# Interface edits in a nanobody designed against an ArsR family regulator

The target is an ArsR family transcriptional regulator.

Target sequence: MSIQAILDSQQRLVILRSLLDIGGAANESILNDCLDQLGTGRVTRDRVKTLLAWLEEQGLVRIERLAQVQVAHLTGRGQDVAEGRATVPGIKKPRAED

Starting nanobody, numbered sequentially along the chain: QVQLVESGGGPVEAGGSLRLSCAASGRTSSIFLMAWFRQAPGKEREFLSVLFWSDGIASIADSVKGRFTMSRDPAKITVYLQMNGLKPEDTAVYYCAAFLPENINLNPDNPDNLDWGQGTQVTVSS

The predicted pose of the binder on its target:
Amino acid sequence: MSIQAILDSQQRLVILRSLLDIGGAANESILNDCLDQLGTGRVTRDRVKTLLAWLEEQGLVRIERLAQVQVAHLTGRGQDVAEGRATVPGIKKPRAED
Amino acid sequence: QVQLVESGGGPVEAGGSLRLSCAASGRTSSIFLMAWFRQAPGKEREFLSVLFWSDGIASIADSVKGRFTMSRDPAKITVYLQMNGLKPEDTAVYYCAAFLPENINLNPDNPDNLDWGQGTQVTVSS
């Protein structure tokens, strides 16, 4: 077990939860603000893009590209993971108990 | 920087319990996560648990899951390691560590990127 892997799993969950709470979609800048607000600190733009690319690969978000802006859209599966109805290896569960 | 002070270690019989404390002071308003490690004689340092300060939810290493739990007291800026069912194999120096937001873009698995306490000795007799 590594702290980096646990950090990855936490930040992935924060992104999914943030998208759910916002109403399903947010750009990179808003998601970085959410990561910062939830105590992970402000990360690099590349880090946010890496987190989103991983989530897109899993089918949990869809990325809309508008010029130089990425907008992440929560998918139905992404909502299930954010709410704890599904689990994906590499994403922390949304609450302390299983 | 943050200063970390562990306490609560000592001798204990096999099957017994101990609660370790790690109190943080200094620039504590920015603590992002805190962790427990241990190092047995002749062994490499072993990760035990980590807690994210924002939600207080801990992750526990499989080797001690079910016996060890981690918690916090945000008012005292303190984390705890509750150790139950102690075995002689748990004999080690136990270390507290913190990861601060200014280091967020660094790899926390590199021990140089963590702030460390001085450690507290736990000795489990059979």

All structures and outcomes described here come from prediction, and no affinity has been measured.

## CDR contacts around the target's N-terminal helix

The first mutant, D55Y+L114S, has greatly reduced predicted binding relative to the starting design, which remains the reference. Asp55 in CDR2 only grazes target Gln10 and Lys92, as Leu114 in CDR3 does target Ile3. The mutant cannot be placed reliably on the target, and these marginal contacts do not explain so large a loss.

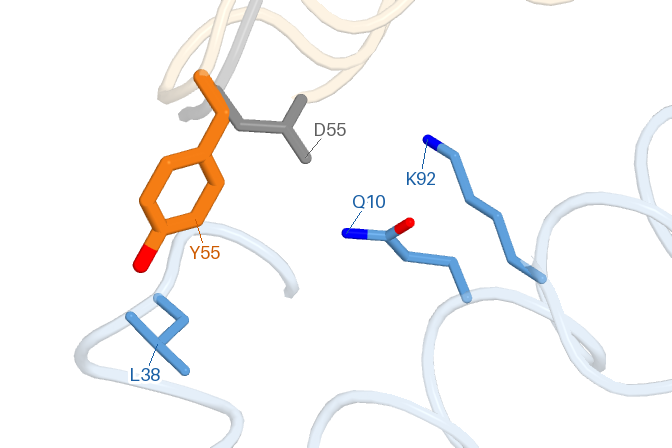
D55Y is overlaid on the reference pose, with the old side chain in gray, the new one in orange and target Gln10, Leu38 and Lys92 in blue. Only one of the repeated predictions is pictured each time, with dashes for its possible hydrogen bonds; the description keeps to bonds found in a majority of the models.

I57A+D109R is strongly disfavored by the calculation. In the reference, CDR2 Ile57 rests against target Lys92, while CDR3 Asp109 hydrogen-bonds to target Ser2 and the backbone of Ile3 and Gln4. A carboxylate suits the exposed amides and partial positive charge at the start of a helix, whereas arginine does not. This mismatch may explain the lack of a dependable pose, although shortening Ile57 could contribute.

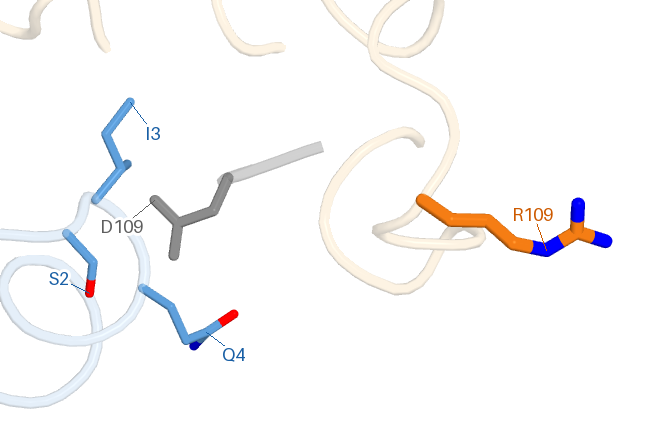
D109R is superimposed on the reference pose beside target Ser2, Ile3 and Gln4.

With F32V+I104V+P108A, predicted binding is improved, and the mutant becomes the reference. In CDR1, Val32 keeps the phenylalanine's contact with target Thr40 but gives up Leu7 and Gly39. In CDR3, Val104 retains target Val43 and trades Leu7 and Thr40 for Gly41. Ala108 still meets target Ile3 and adds a backbone hydrogen bond to Gln4, plausibly because alanine has the amide hydrogen that proline lacks. Binder Leu33 and Phe99 now reach target Ile3 and Leu7, respectively, suggesting that smaller side chains let the helix settle differently. No single edit can be credited.

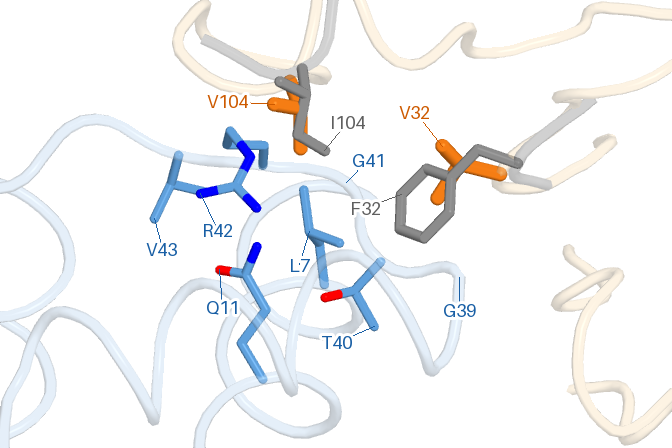
I104V and F32V are shown with target Leu7, Gln11 and the Gly39 to Val43 loop.

The modelled interaction gets stronger with S59D+L106K, and both edits are carried forward. Ser59 in CDR2 has little contact beyond brushing target Ile6, whereas Asp59 forms a salt bridge with target Lys92, replacing the one made by binder Asp55. CDR3 residue 106 stays at the fringe of target Gln4 as either leucine or lysine. The new charge pairing is the likelier cause, though it is not tested alone.

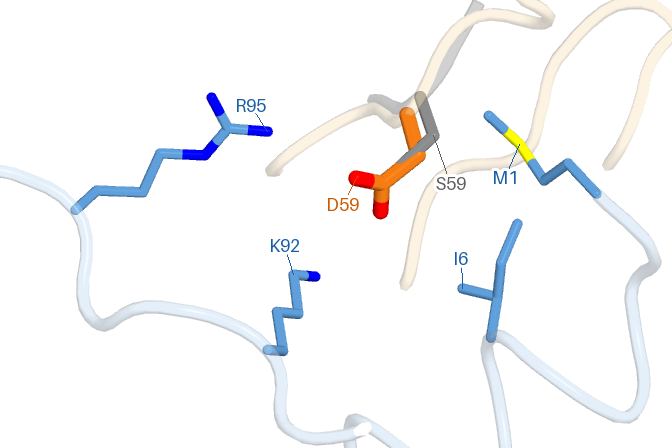
S59D is shown among target Met1, Ile6, Lys92 and Arg95.

S54T+A58Q+A108H is expected to reduce affinity sharply. In the reference CDR2, Ser54 hydrogen-bonds to the backbone of target Leu38, and Ala58 has no persistent partner. Ala108 lies against target Ile3 and Gln4, where a histidine ring may not fit. With no reliable structure for the mutant complex, this crowding remains an inference.

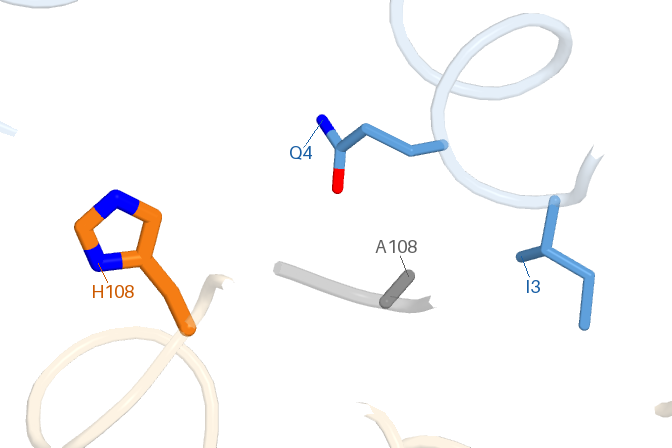
A108H is laid over the reference pose next to target Ile3 and Gln4.

L33M+A35S+D59Y leaves predicted binding essentially unchanged and is not adopted. In CDR1, Met33 keeps the leucine's contact with target Ile3 and extends to Leu7, while residue 35 remains peripheral. Tyr59 replaces the salt bridge with packing against target Ile6 and Lys92, and binder Asp55 resumes pairing with that lysine. Binder Ile57 also gains packing, but the hydrogen bonds from Ser54 to target Leu38 and from Asp55 to target Gln10 disappear. Gains and losses appear to cancel.

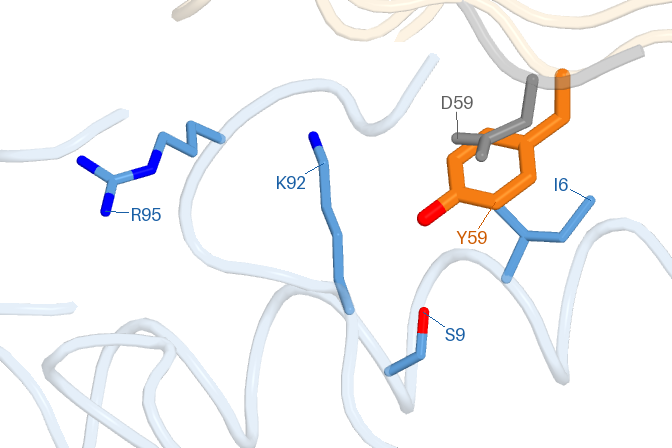
D59Y is shown with target Ile6, Ser9, Lys92 and Arg95.

For L33V+A108P, the modelled interaction gets much weaker. The shorter Val33 loses its hold on target Ile3. Pro108 still sits against target Ile3 and Gln4 but lacks the alanine's backbone hydrogen bond. Both edits thus remove contacts near the start of the helix, and either loss could matter.

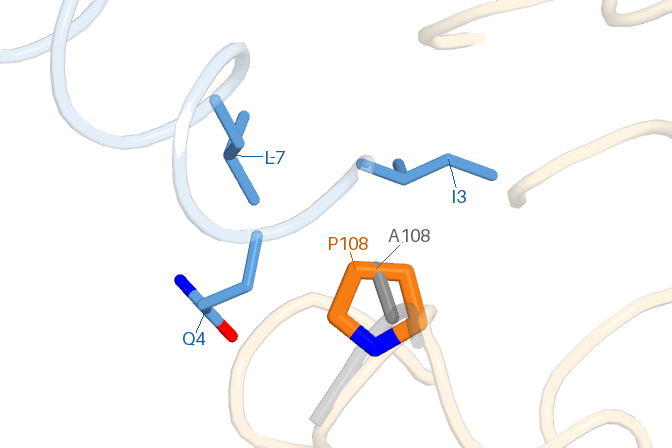
A108P is shown beside target Ile3, Gln4 and Leu7.

## The target's Gly39 to Thr44 loop and the Gln10 and Lys92 patch

The calculation strongly disfavors V32H+N105Y. In the reference, Val32 touches target Thr40, and CDR3 Asn105 lies along target Val43 and Thr44, hydrogen-bonding to the latter's backbone. A short amide is well suited to pairing with exposed loop backbone, and tyrosine probably cannot copy that geometry. The mutant's placement is uncertain, so a contribution from His32 cannot be excluded.

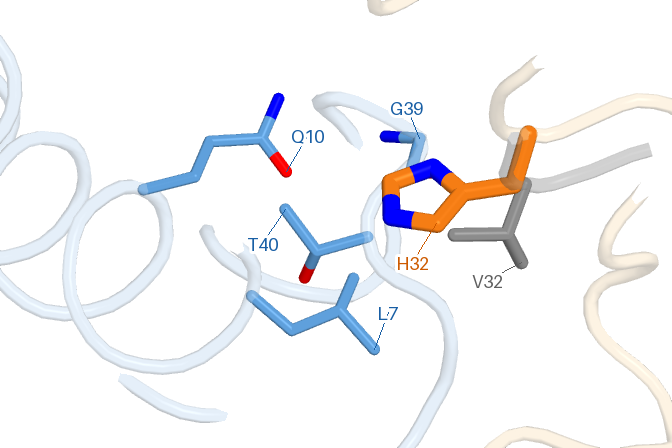
V32H is shown with target Leu7, Gln10, Gly39 and Thr40.

F52M+D55T is expected to enhance affinity, and these CDR2 edits enter the reference. Met52 keeps the phenylalanine's contacts with target Ile6 and Gln10 but not Leu7, and Thr55 gives up the aspartate's hydrogen bond to target Gln10. Binder Ser54 gains contact with target Gly39, while framework Phe47 loses target Ile6. Flexible methionine may fit the helix more easily than a rigid ring, but the contacts alone do not account for the gain.

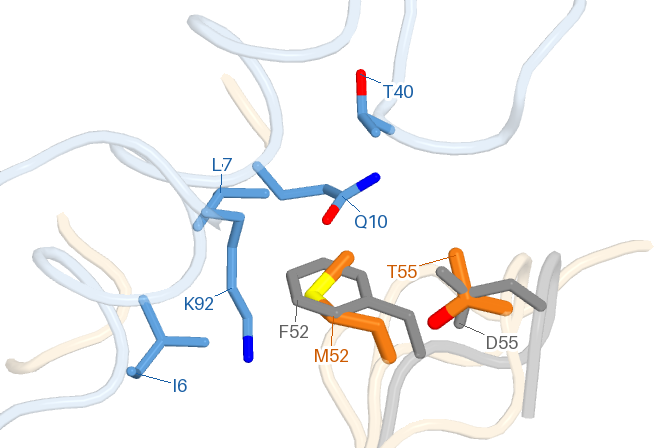
F52M and D55T are shown with target Ile6, Leu7, Gln10, Thr40 and Lys92.

Predicted binding is greatly reduced by D59Q+L114P. Asp59 lies against target Ile6 and pairs with Lys92, a salt bridge that neutral glutamine cannot form. Leu114 hardly reaches target Ile3, but proline there could distort the CDR3 backbone. No trustworthy pose is available to distinguish these effects.

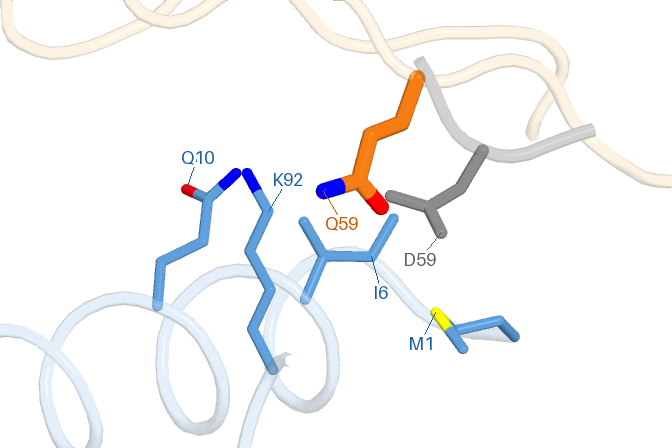
D59Q is shown near target Met1, Ile6, Gln10 and Lys92.

I57R+D59G+A108V makes the modelled interaction far weaker and leaves the binding mode unresolved. Ile57 rests on target Arg95 in the current reference, so introducing arginine while removing the Asp59 carboxylate makes CDR2 more positive opposite a basic patch. Branched Val108 may also crowd target Ile3 and Gln4.

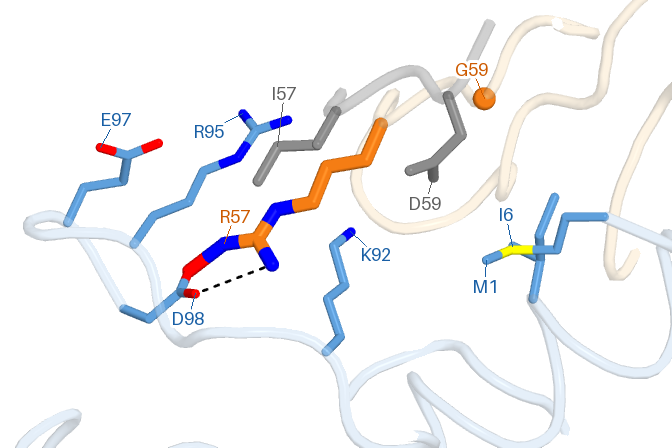
I57R and D59G are shown with target Met1, Ile6, Lys92, Arg95, Glu97 and Asp98.

## Packing along target Ile3 to Leu7 and the neighboring loops

F99V+N107W+A108M, confined to CDR3, is heavily disfavored by the calculation. It shrinks Phe99, which contacts target Leu7, and enlarges both Asn107, at the edge of target Gln4, and the closely packed Ala108. No well-defined complex emerges. Excess bulk near the start of the helix is a plausible cause, consistent with the other mutants that enlarge residue 108.

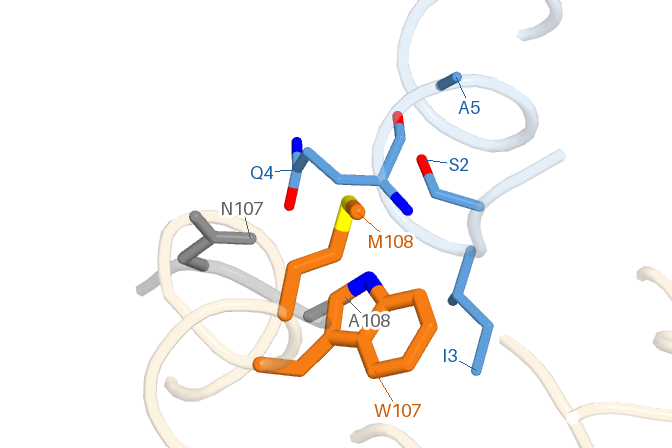
A108M and N107W are overlaid on the reference pose with target Ser2, Ile3, Gln4 and Ala5.

With S54L+D59L+N105Y, predicted binding is much reduced, and the pose is unreliable. Each edit replaces a polar side chain that has a specific target partner: Ser54 the Leu38 backbone, Asp59 the Lys92 charge, and Asn105 the Thr44 backbone. Larger, more hydrophobic residues presumably fail to compensate for these interactions.

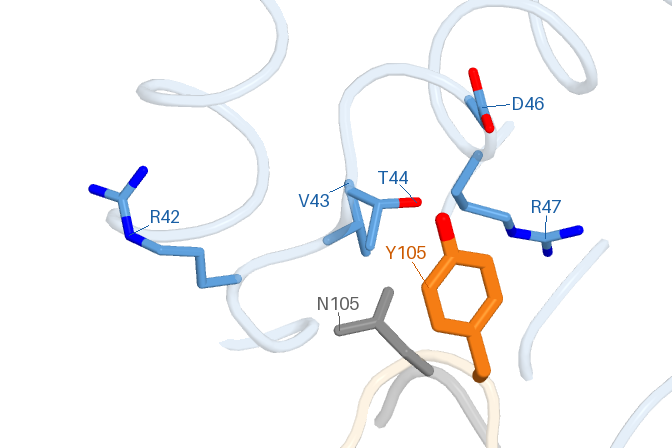
N105Y is shown with target Arg42, Val43, Thr44, Asp46 and Arg47.

A35V+V50Q+D59I is expected to reduce affinity substantially. This is despite added packing: Val35 reaches target Ile3, CDR2 Gln50 touches target Ile3 as well as the valine's partner Ile6, and Ile59 meets target Met1 and Ile6. However, the salt bridge is gone, binder Leu33 loses target Ile3, and a polar amide now lies between hydrophobic side chains. These costs may outweigh the extra contact.

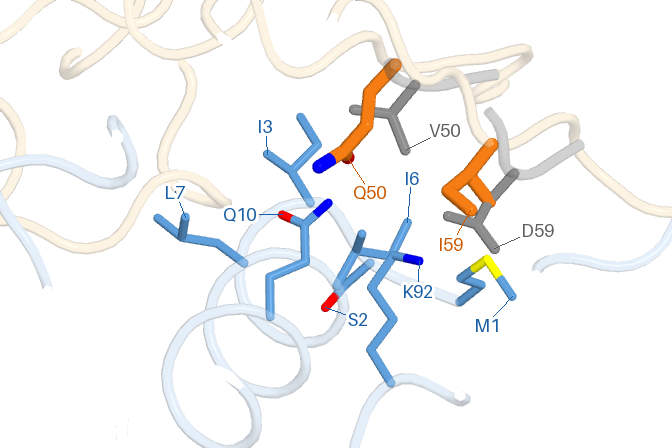
V50Q and D59I are shown with target residues including Met1, Ile3, Ile6 and Lys92.

The modelled interaction gets far weaker with L33P+D59N, which cannot be positioned with confidence. Proline removes the leucine side chain that meets target Ile3 and may reshape CDR1. Asparagine preserves the size of Asp59 but not the charge that complements target Lys92. Either change could be responsible.

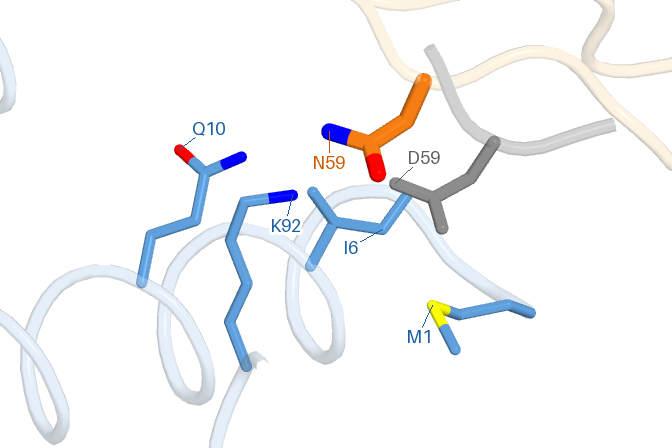
D59N is shown alongside target Met1, Ile6, Gln10 and Lys92.

I57S+F99L is favored by the calculation and becomes the reference. Where Ile57 leans on target Arg95, Ser57 instead hydrogen-bonds to target Lys92. Leu99 retains little of the phenylalanine's contact with target Leu7, while binder Asn105 gains a hydrogen bond to the backbone of target Arg42. The added polar interactions may more than offset the lost packing, although the edits are not separated.

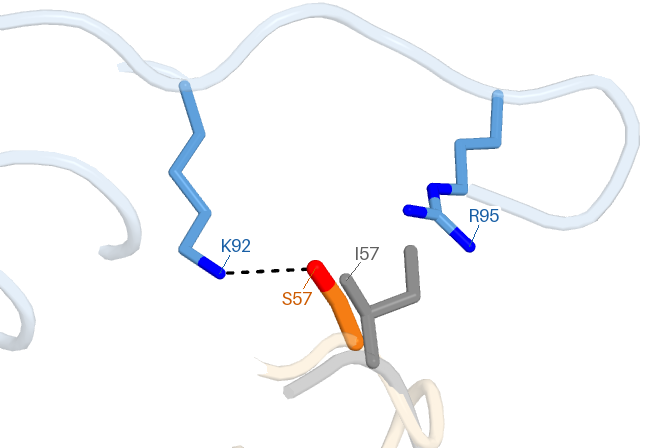
I57S is shown with target Lys92 and Arg95.

Predicted binding is reduced for V32T+N107H. Thr32 touches target Thr40 just as valine does, and His107 makes fuller contact with target Gln4 than asparagine does. The contacts offer no clear explanation, although partly burying a new hydroxyl at residue 32 could carry a cost.

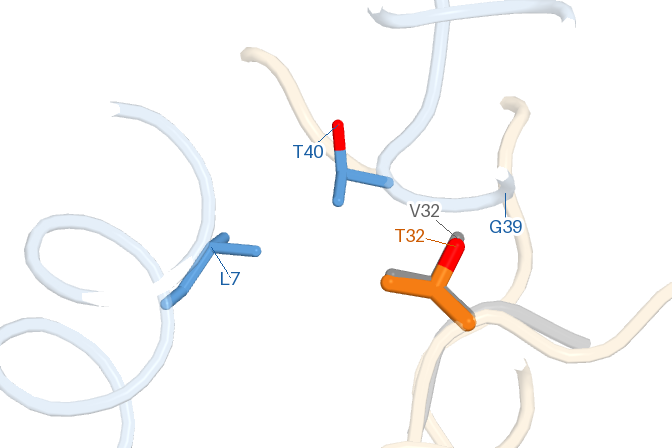
V32T is shown next to target Leu7, Gly39 and Thr40.

L99K+D109Y is strongly disfavored by the calculation and yields no dependable pose. Lysine brings a charge to a position bordering hydrophobic target Leu7. Tyrosine removes the Asp109 carboxylate that engages target Ser2 and the backbone of Ile3 and Gln4. As with D109R, loss of this helix cap is a likely contributor.

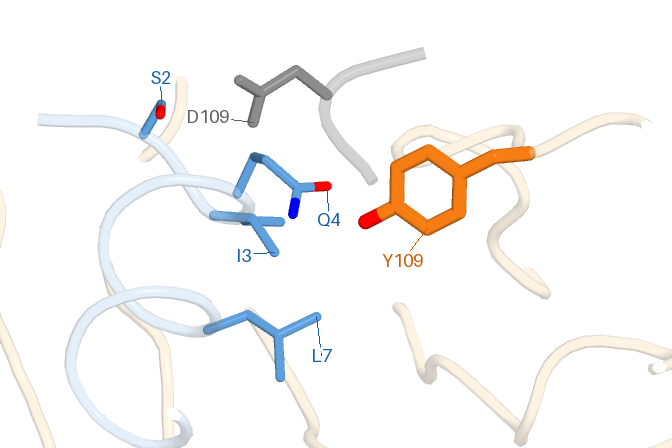
D109Y is superimposed on the reference pose with target Ser2, Ile3, Gln4 and Leu7.

## The whole interface

The best design is the reference established by I57S+F99L. It carries F32V+F52M+D55T+I57S+S59D+F99L+I104V+L106K+P108A, its interface is modelled with confidence, and its predicted binding is greatly improved over the start.

Final sequence: QVQLVESGGGPVEAGGSLRLSCAASGRTSSIVLMAWFRQAPGKEREFLSVLMWSTGSADIADSVKGRFTMSRDPAKITVYLQMNGLKPEDTAVYYCAALLPENVNKNADNPDNLDWGQGTQVTVSS

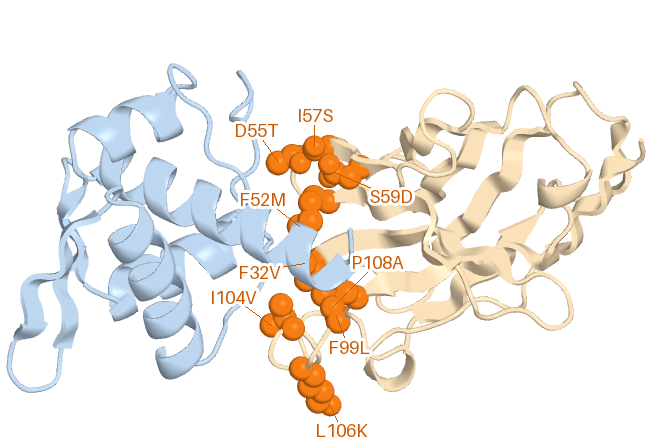
The final complex is shown with the target in pale blue, the binder in pale orange and the side chains that differ from the start as orange spheres.

The predictions favor a hydrophobic surface against the target's N-terminal segment: binder Leu33, Phe37 and Phe47 meet target Ile3, Val50 meets target Ile6, and Met52 lies against target Gln10. At the start of the helix, they favor an acidic cap from binder Asp109 and a small residue with a free backbone amide, Ala108. Along the target's Leu38 to Thr44 stretch, the preferred binder combines compact Val32 and Val104 with short polar Ser54 and Asn105, which hydrogen-bond to the target backbone. Target Lys92 is matched by binder Asp59 and Ser57, although Tyr59 is tolerated in a mutant where Asp55 supplies the salt bridge.

The predictions disfavor mutants with proline or bulk at binder position 108, arginine or tyrosine at 109, tyrosine at 105, valine or proline at 33, or no acidic partner for target Lys92. Because every mutant combines edits, these preferences are inferred from recurring patterns. Overall, the calculation favors modestly sized side chains with well-matched polar partners over added bulk.